# Fitting a helical minibinder to a glutaredoxin surface

This site on a glutaredoxin from Eubacteriales posed a problem of mixed chemistry: a binder had to cover exposed leucine, phenylalanine and isoleucine side chains while accommodating the charges and loop backbone around them. The starting design, an 85-residue minibinder, met it with its second and third helices. All structures and binding outcomes here were computed, with no affinity measurements behind them.

Target sequence: MSKKVIVYGNQGCPDCVKLKELFDREGIRYGEVDVLAGLGHFKKFLLLRDTHKEAFGPIIAQGKIGIPAVVVDDTDVYAELKADEADLSLFR

Starting binder: DEEEEEDDEEEEGLTEEVKRLKHEFKRRVKQYKKELARAASGGSSESEEERERKLNRLFQQLIPIYRKLEKAIKRSKEEEEEESQ

Folding the sequences together gives this model.
């Protein structure tokens, strides 16, 4: 049974590109939300940050954005997920 | 949830404040995207860390503009309701 995986980011972000390349290479299916595509998408990303303080708090405290952010099954949130640190079993 | 219709509405009926803030937000998004494209070209003399800090600052500047826009839209709707009574 495959997981529902949604990646929040933007197309020009290098970390987002690296993560997507890893997911593509490893056969992980995912949906994308471009947080800068419009006001609605930006609102959704800010809401994600506001409702998942445990995941985003440390990152925001460092003055960072938190992308790519990955949401699994609408419940588990991984902010600023790095491709070289990703546990792929979480997304299968 | 693609039912965020306020974000996709045409500018017709919007106050001048809302229009200005929407244009400012879009202008800042273009600025951020230009900086992303410059970094991706690999011709920059900036360190990767310096580039990351600049991108973080540009993105974070969008947040207060968005918050102002959200409030301006709310005020515009409240004024419209009062006038229609």
């Amino acid at each position: 049974m495959s997981k529902k995986v949604i990646v929040y980011g933007n197309q020009g972000c290098p970390d987002c590109v690296k993560l997507k390349e890893l997911f593509d290479r490893e056969g992980i299916r995912y949906g994308e939300v471009d947080v800068l595509a419009g006001l609605g998408h930006f609102k959704k990303f800010l809401l994600l940050r506001d409702t998942h303080k445990e995941a985003f708090g440390p990152i925001i405290a460092q003055g960072k954005i938190g992308i790519p952010a990955v949401v699994v099954d609408d419940t588990d949130v991984y902010a600023e997920l790095k491709a070289d640190e990703a546990d792929l079993s979480l997304f299968r | 949830d693609e039912e965020e219709e306020e974000d996709d509405e045409e500018e017709e009926g919007l106050t001048e404040e809302v229009k200005r803030l929407k244009h400012e937000f879009k202008r800042r998004v273009k600025q951020y995207k230009k900086e992303l494209a410059r970094a991706a070209s690999g011709g920059s003399s900036e360190s990767e860390e310096e580039r990351e800090r600049k991108l973080n600052r540009l993105f974070q500047q969008l947040i207060p503009i968005y918050r102002k826009l959200e409030k301006a839209i709310k005020r515009s709707k409240e004024e419209e309701e009062e006038e229609s009574q």

Each mutant was built from the working design and compared with it, and its substitutions were carried forward only where stated.

## 1. V29I and Y66F

Binder Val29 rested on target Leu36, and binder Tyr66 on target Leu39, Phe42, Lys43 and Leu46. Predicted binding was essentially unchanged. Ile29 only grazed its partner, while Phe66 kept the tyrosine's contacts, suggesting that the hydroxyl was dispensable.

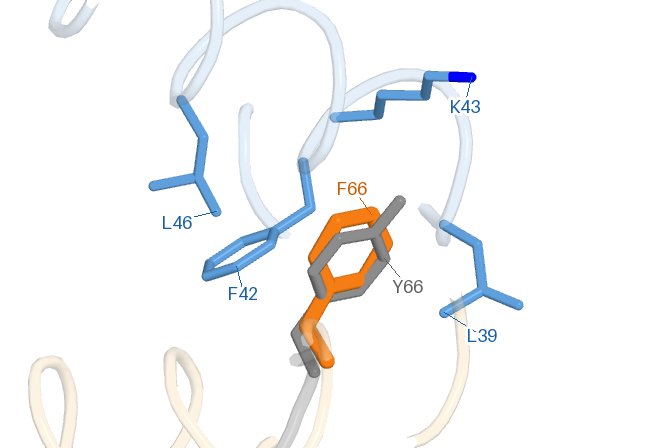
Y66F, with the old side chain gray, the new one orange, and target Leu39, Phe42, Lys43 and Leu46 blue. Only one of the repeated predictions is pictured each time, with dashes for its possible hydrogen bonds; the text counts only contacts that most of the models share.

## 2. K22L and E52G

Binder Lys22 lay against target Leu39, and binder Glu52 near the like-charged target Glu80. The mutant was predicted to bind worse. Leu22 scarcely reached Leu39, and Gly52 had no lasting contact. Poorer packing or glycine's low helix propensity may have outweighed any relief of repulsion.

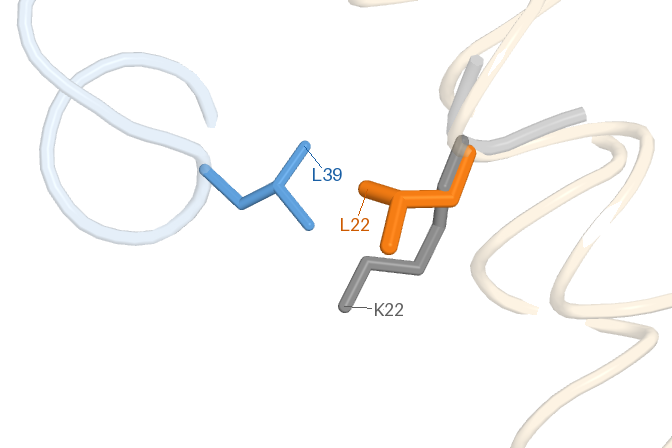
K22L beside target Leu39.

## 3. F25E and R67M

Binder Phe25 covered target Leu39 and Phe42, while binder Arg67 formed a salt bridge with target Asp50. The pair was computed to be unfavorable. Glu25 retained only Leu39, Met67 merely brushed target Leu46, and the binder shifted. A carboxylate against a nonpolar patch was a plausible cause.

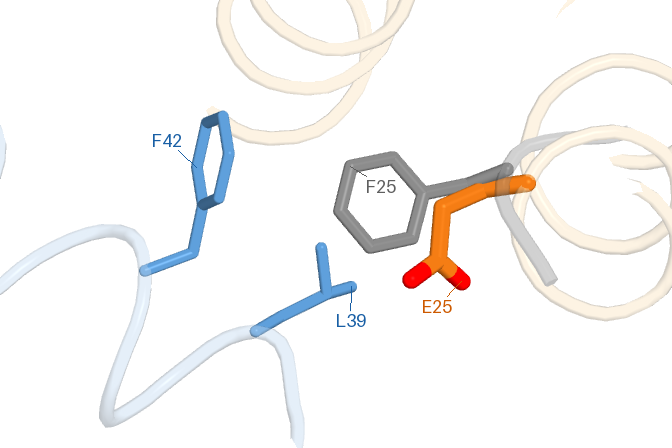
F25E beside target Leu39 and Phe42.

## 4. R51A and L69I

In the binder's third helix, Arg51 had no persistent target contact and Leu69 touched target Leu39. This mutant was predicted to bind better and became the working design. Ala51 stayed out of contact, Ile69 kept Leu39, and binder Ile63 gained target Phe42. Closer packing or alanine's helix preference could have helped, but neither substitution was tested alone.

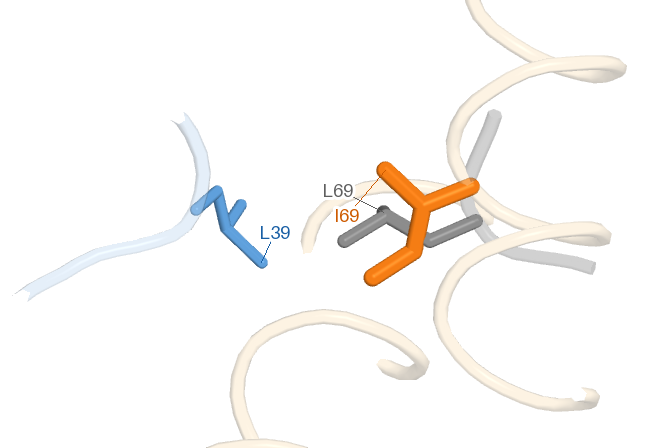
L69I beside target Leu39.

## 5. N56S and Y66S

Binder Asn56 touched target Ile65, and binder Tyr66 lay along the target helix from Leu39 to Leu46. The substitutions were predicted to impair binding. Ser56 hydrogen-bonded to the backbone of target Gly63, but Ser66 reached only target Phe42. The new bond probably could not repay the loss of the ring.

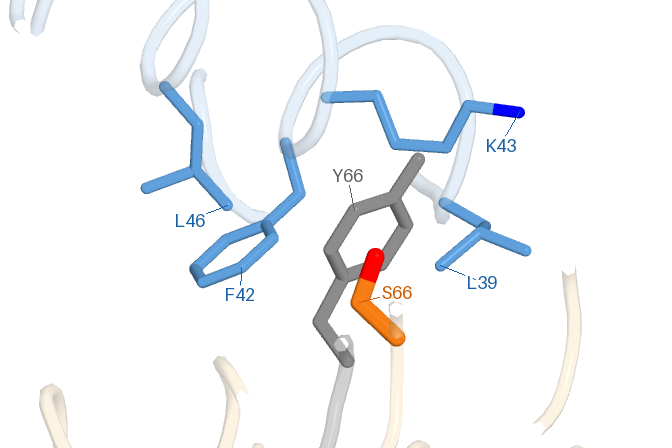
Y66S with target Leu39, Phe42, Lys43 and Leu46.

## 6. F59T and R67N

Binder Phe59 sat among target Val35, Leu36, Phe42, Phe45 and Ile65, and binder Arg67 paired with target Asp50. The calculation found little difference. Thr59 kept only Ile65, and Asn67 lost the bridge. New contacts may have compensated: binder Glu48 and Ala51 met target Pro14, and Glu48 bridged to target Lys18.

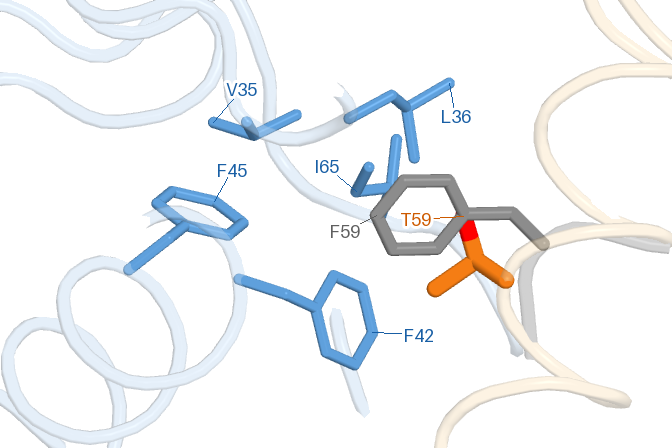
F59T with target Val35, Leu36, Phe42, Phe45 and Ile65.

## 7. E52Q and Q60A

Binder Glu52 lay near target Glu80, and binder Gln60 hydrogen-bonded to the backbone of target Gly63. The change was computed to be neutral. Neither replacement held a target contact. Removing a repulsion may have offset losing a bond, or both may have mattered little.

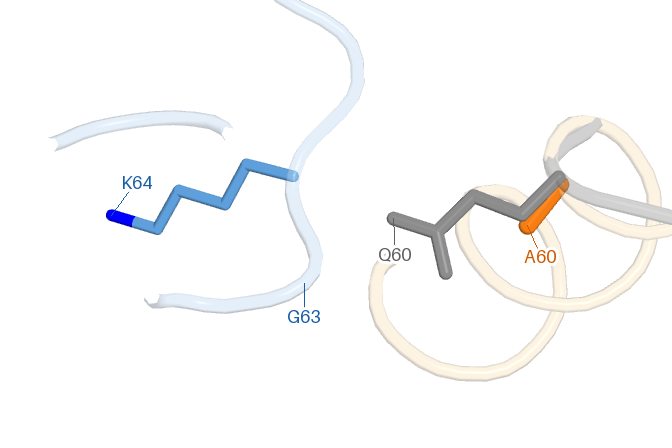
Q60A near target Gly63 and Lys64.

## 8. Y66F and R67I

Binder Tyr66 covered the patch around target Phe42, next to the bridge from binder Arg67 to target Asp50. The mutant was predicted to bind about as well as the working design. Phe66 preserved the packing and Ile67 disengaged, while a new salt bridge from binder Glu70 to target Lys43 possibly made up the loss.

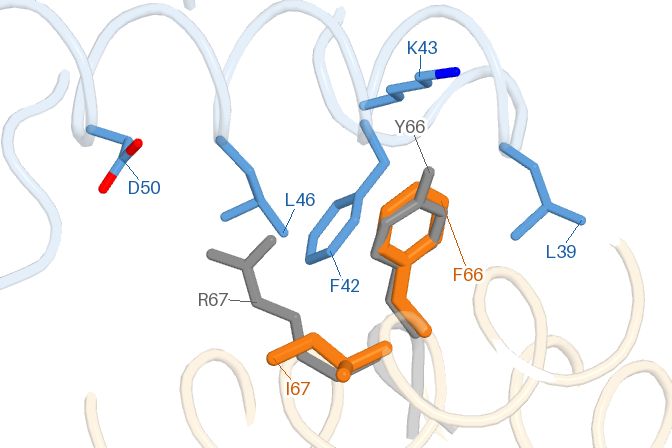
Y66F and R67I with target Leu39, Phe42, Lys43, Leu46 and Asp50.

## 9. I63L and Y66H

Binder Ile63 and Tyr66 shared target Phe42 and Leu46, with the tyrosine also reaching target Leu39 and Lys43. The calculation disfavored this mutant. Leu63 kept its partners, but His66 lost Leu39, binder Phe59 lost target Val35, and the bridge to target Asp50 broke. The smaller, more polar ring may have fitted poorly, though altered branching at position 63 could also have contributed.

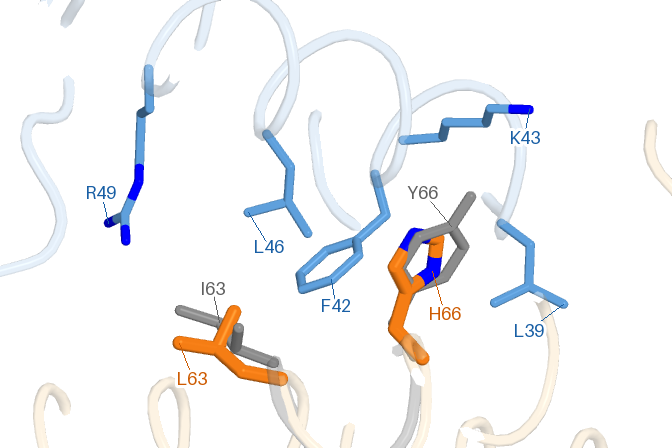
Y66H and I63L with target Leu39, Phe42, Lys43, Leu46 and Arg49.

## 10. N56Q and L62N

Binder Asn56 leaned on target Ile65, and binder Leu62 on target Phe42. The mutant was predicted to bind more weakly. Gln56 added a hydrogen bond to the backbone of target Gly63, and Asn62 stayed against Phe42, but the binder moved, its Tyr32 and Phe59 leaving target Leu36. An amide was probably a poor partner for the aromatic ring.

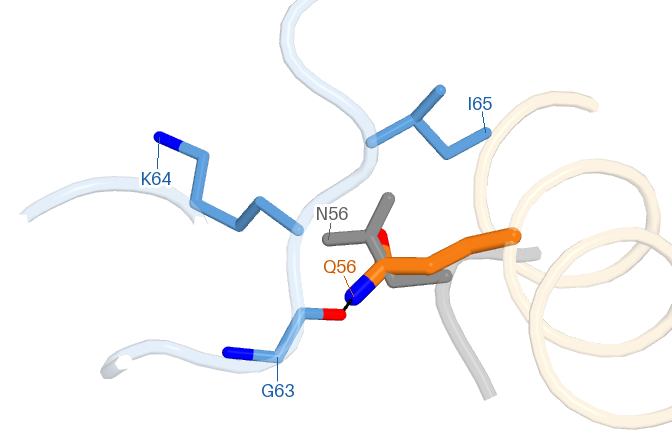
N56Q near target Gly63, Lys64 and Ile65.

## 11. L36S and R67H

The binder's Leu36 touched target Gly12 and Cys13, and its Arg67 paired with target Asp50. Predicted binding held level. Ser36 stayed against Gly12 and hydrogen-bonded to its backbone, apparently a fair exchange at this loop. His67 had no steady partner, again suggesting that the bridge was expendable.

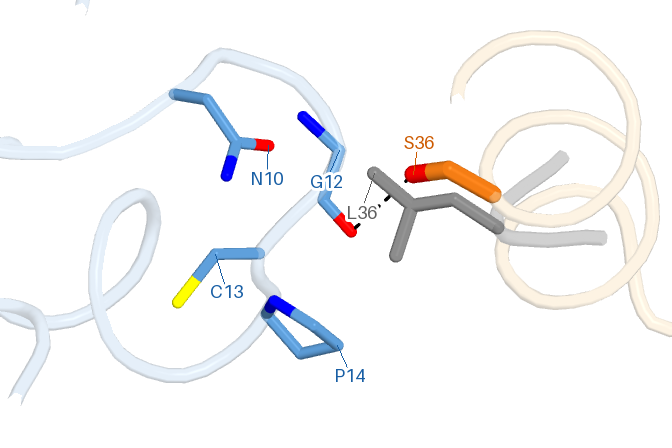
L36S with target Asn10, Gly12, Cys13 and Pro14.

## 12. D1S and Y66F

Binder Asp1, in the terminal loop, had no lasting target contact, whereas binder Tyr66 met target Leu39, Phe42, Lys43 and Leu46. The mutant was predicted to bind more tightly and became the working design. Ser1 remained unengaged and Phe66 kept the same partners, so contacts did not explain the gain. Both earlier mutants containing Y66F had been neutral, and neither substitution could be credited alone.

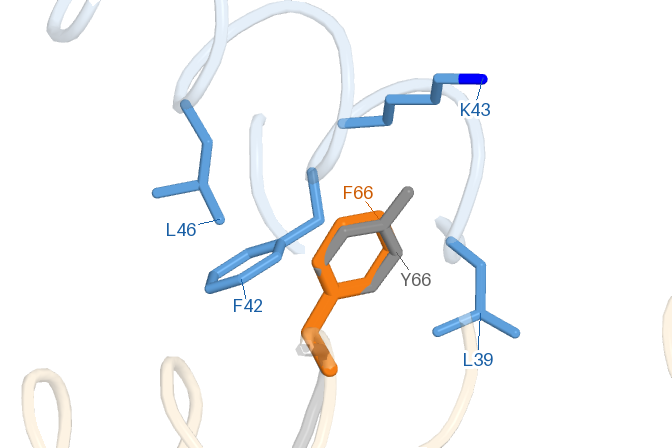
Y66F against target Leu39, Phe42, Lys43 and Leu46.

## 13. K33R and E80S

Binder Lys33 rested on target Leu36, while the binder's own Glu80 had no steady partner. The computed effect was negligible. Arg33 bridged to target Asp34 and hydrogen-bonded to the backbone of target Leu36, and Ser80 stayed free. The new polar bonds may only have repaid the cost of displacing water.

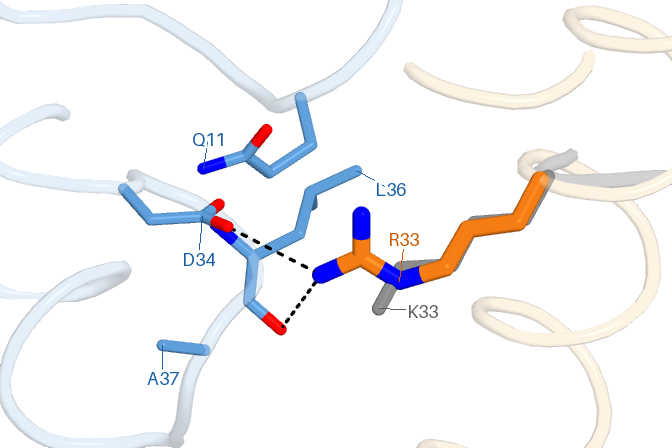
K33R with target Gln11, Asp34, Leu36 and Ala37.

## 14. V29F and L36N

Binder Val29 touched target Leu36, and binder Leu36 covered target Gly12 and Cys13. This mutant was predicted to bind far worse. Phe29 additionally reached target Gly38 and Phe42, while Asn36 traded its old partners for target Leu36. Binder Lys22 and Phe66 lost target Leu39, and binder Ile63 lost target Phe42. The bulky ring may have wedged the surfaces apart, though the asparagine could have shared the blame.

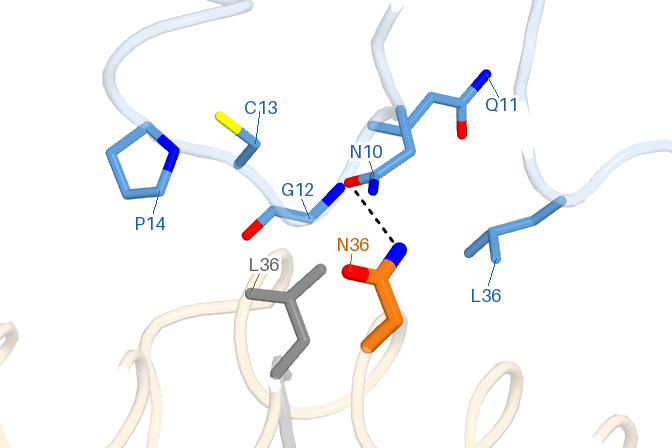
L36N with target Asn10 through Pro14 and target Leu36.

## 15. F25L and F59I

Binder Phe25 lay on target Leu39 and Phe42, and binder Phe59 in the adjoining hydrophobic cluster. Predicted binding was about the same. Leu25 kept Leu39, and Ile59 kept target Phe42 and Ile65. The binder shifted and, as in mutant 6, picked up target Pro14 and Lys18, perhaps offsetting the lost packing.

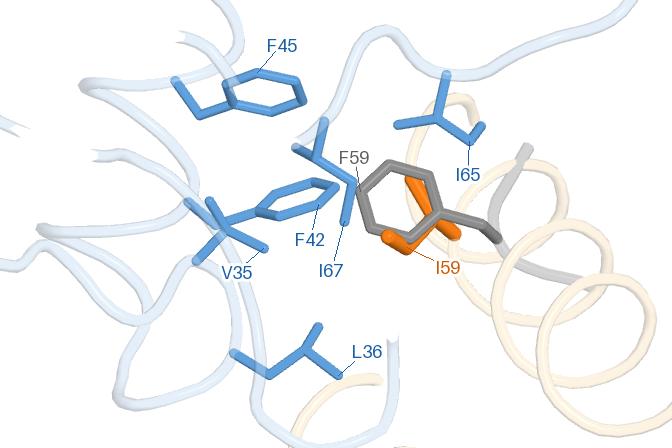
F59I with target Val35, Leu36, Phe42, Phe45, Ile65 and Ile67.

## 16. F59M and L62F

Binder Phe59 occupied the hydrophobic cluster, sharing target Phe42 with binder Leu62. The pair was computed to be strongly unfavorable. Met59 lost only target Leu36 and Phe62 stayed on Phe42, but the binder's second helix lost contacts with target Leu36 and Cys13. Since other replacements at position 59 had been tolerated, crowding by Phe62 was the likelier, though unproven, cause.

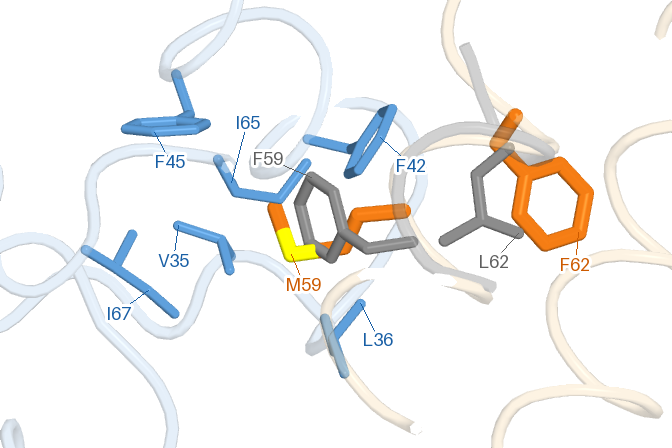
F59M and L62F with target Val35, Leu36, Phe42, Phe45, Ile65 and Ile67.

## What the predictions favored

The best design was mutant 12, which carried D1S, R51A, Y66F and L69I. It was predicted to bind better than the start, with a confidently modelled interface.

Final binder: SEEEEEDDEEEEGLTEEVKRLKHEFKRRVKQYKKELARAASGGSSESEEEAERKLNRLFQQLIPIFRKIEKAIKRSKEEEEEESQ

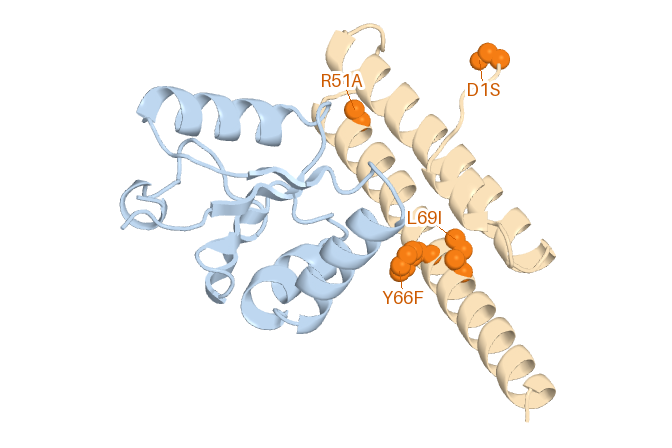
The final complex, with the target pale blue, the binder pale orange, and side chains differing from the start as orange spheres.

The predictions favored closely fitted nonpolar cover for target Leu36, Leu39, Phe42 and Leu46, supplied chiefly by binder positions 25, 29, 59, 62, 63, 66 and 69. On the binder, that meant phenylalanine or tyrosine at 66, phenylalanine or leucine at 25, and modest aliphatic side chains such as Val29, Leu62, Ile63 and Ile69. Phe59 packed broadly, yet threonine and isoleucine were tolerated when contacts formed elsewhere. Polar bonds from binder positions 33, 60 and 67 appeared optional.

The changes to avoid, each inferred from paired substitutions, were charged or polar groups against the hydrophobic patch at 25, 62 and 66, aromatic bulk at 29 or 62, and the loss of Lys22 combined with a glycine in the third helix.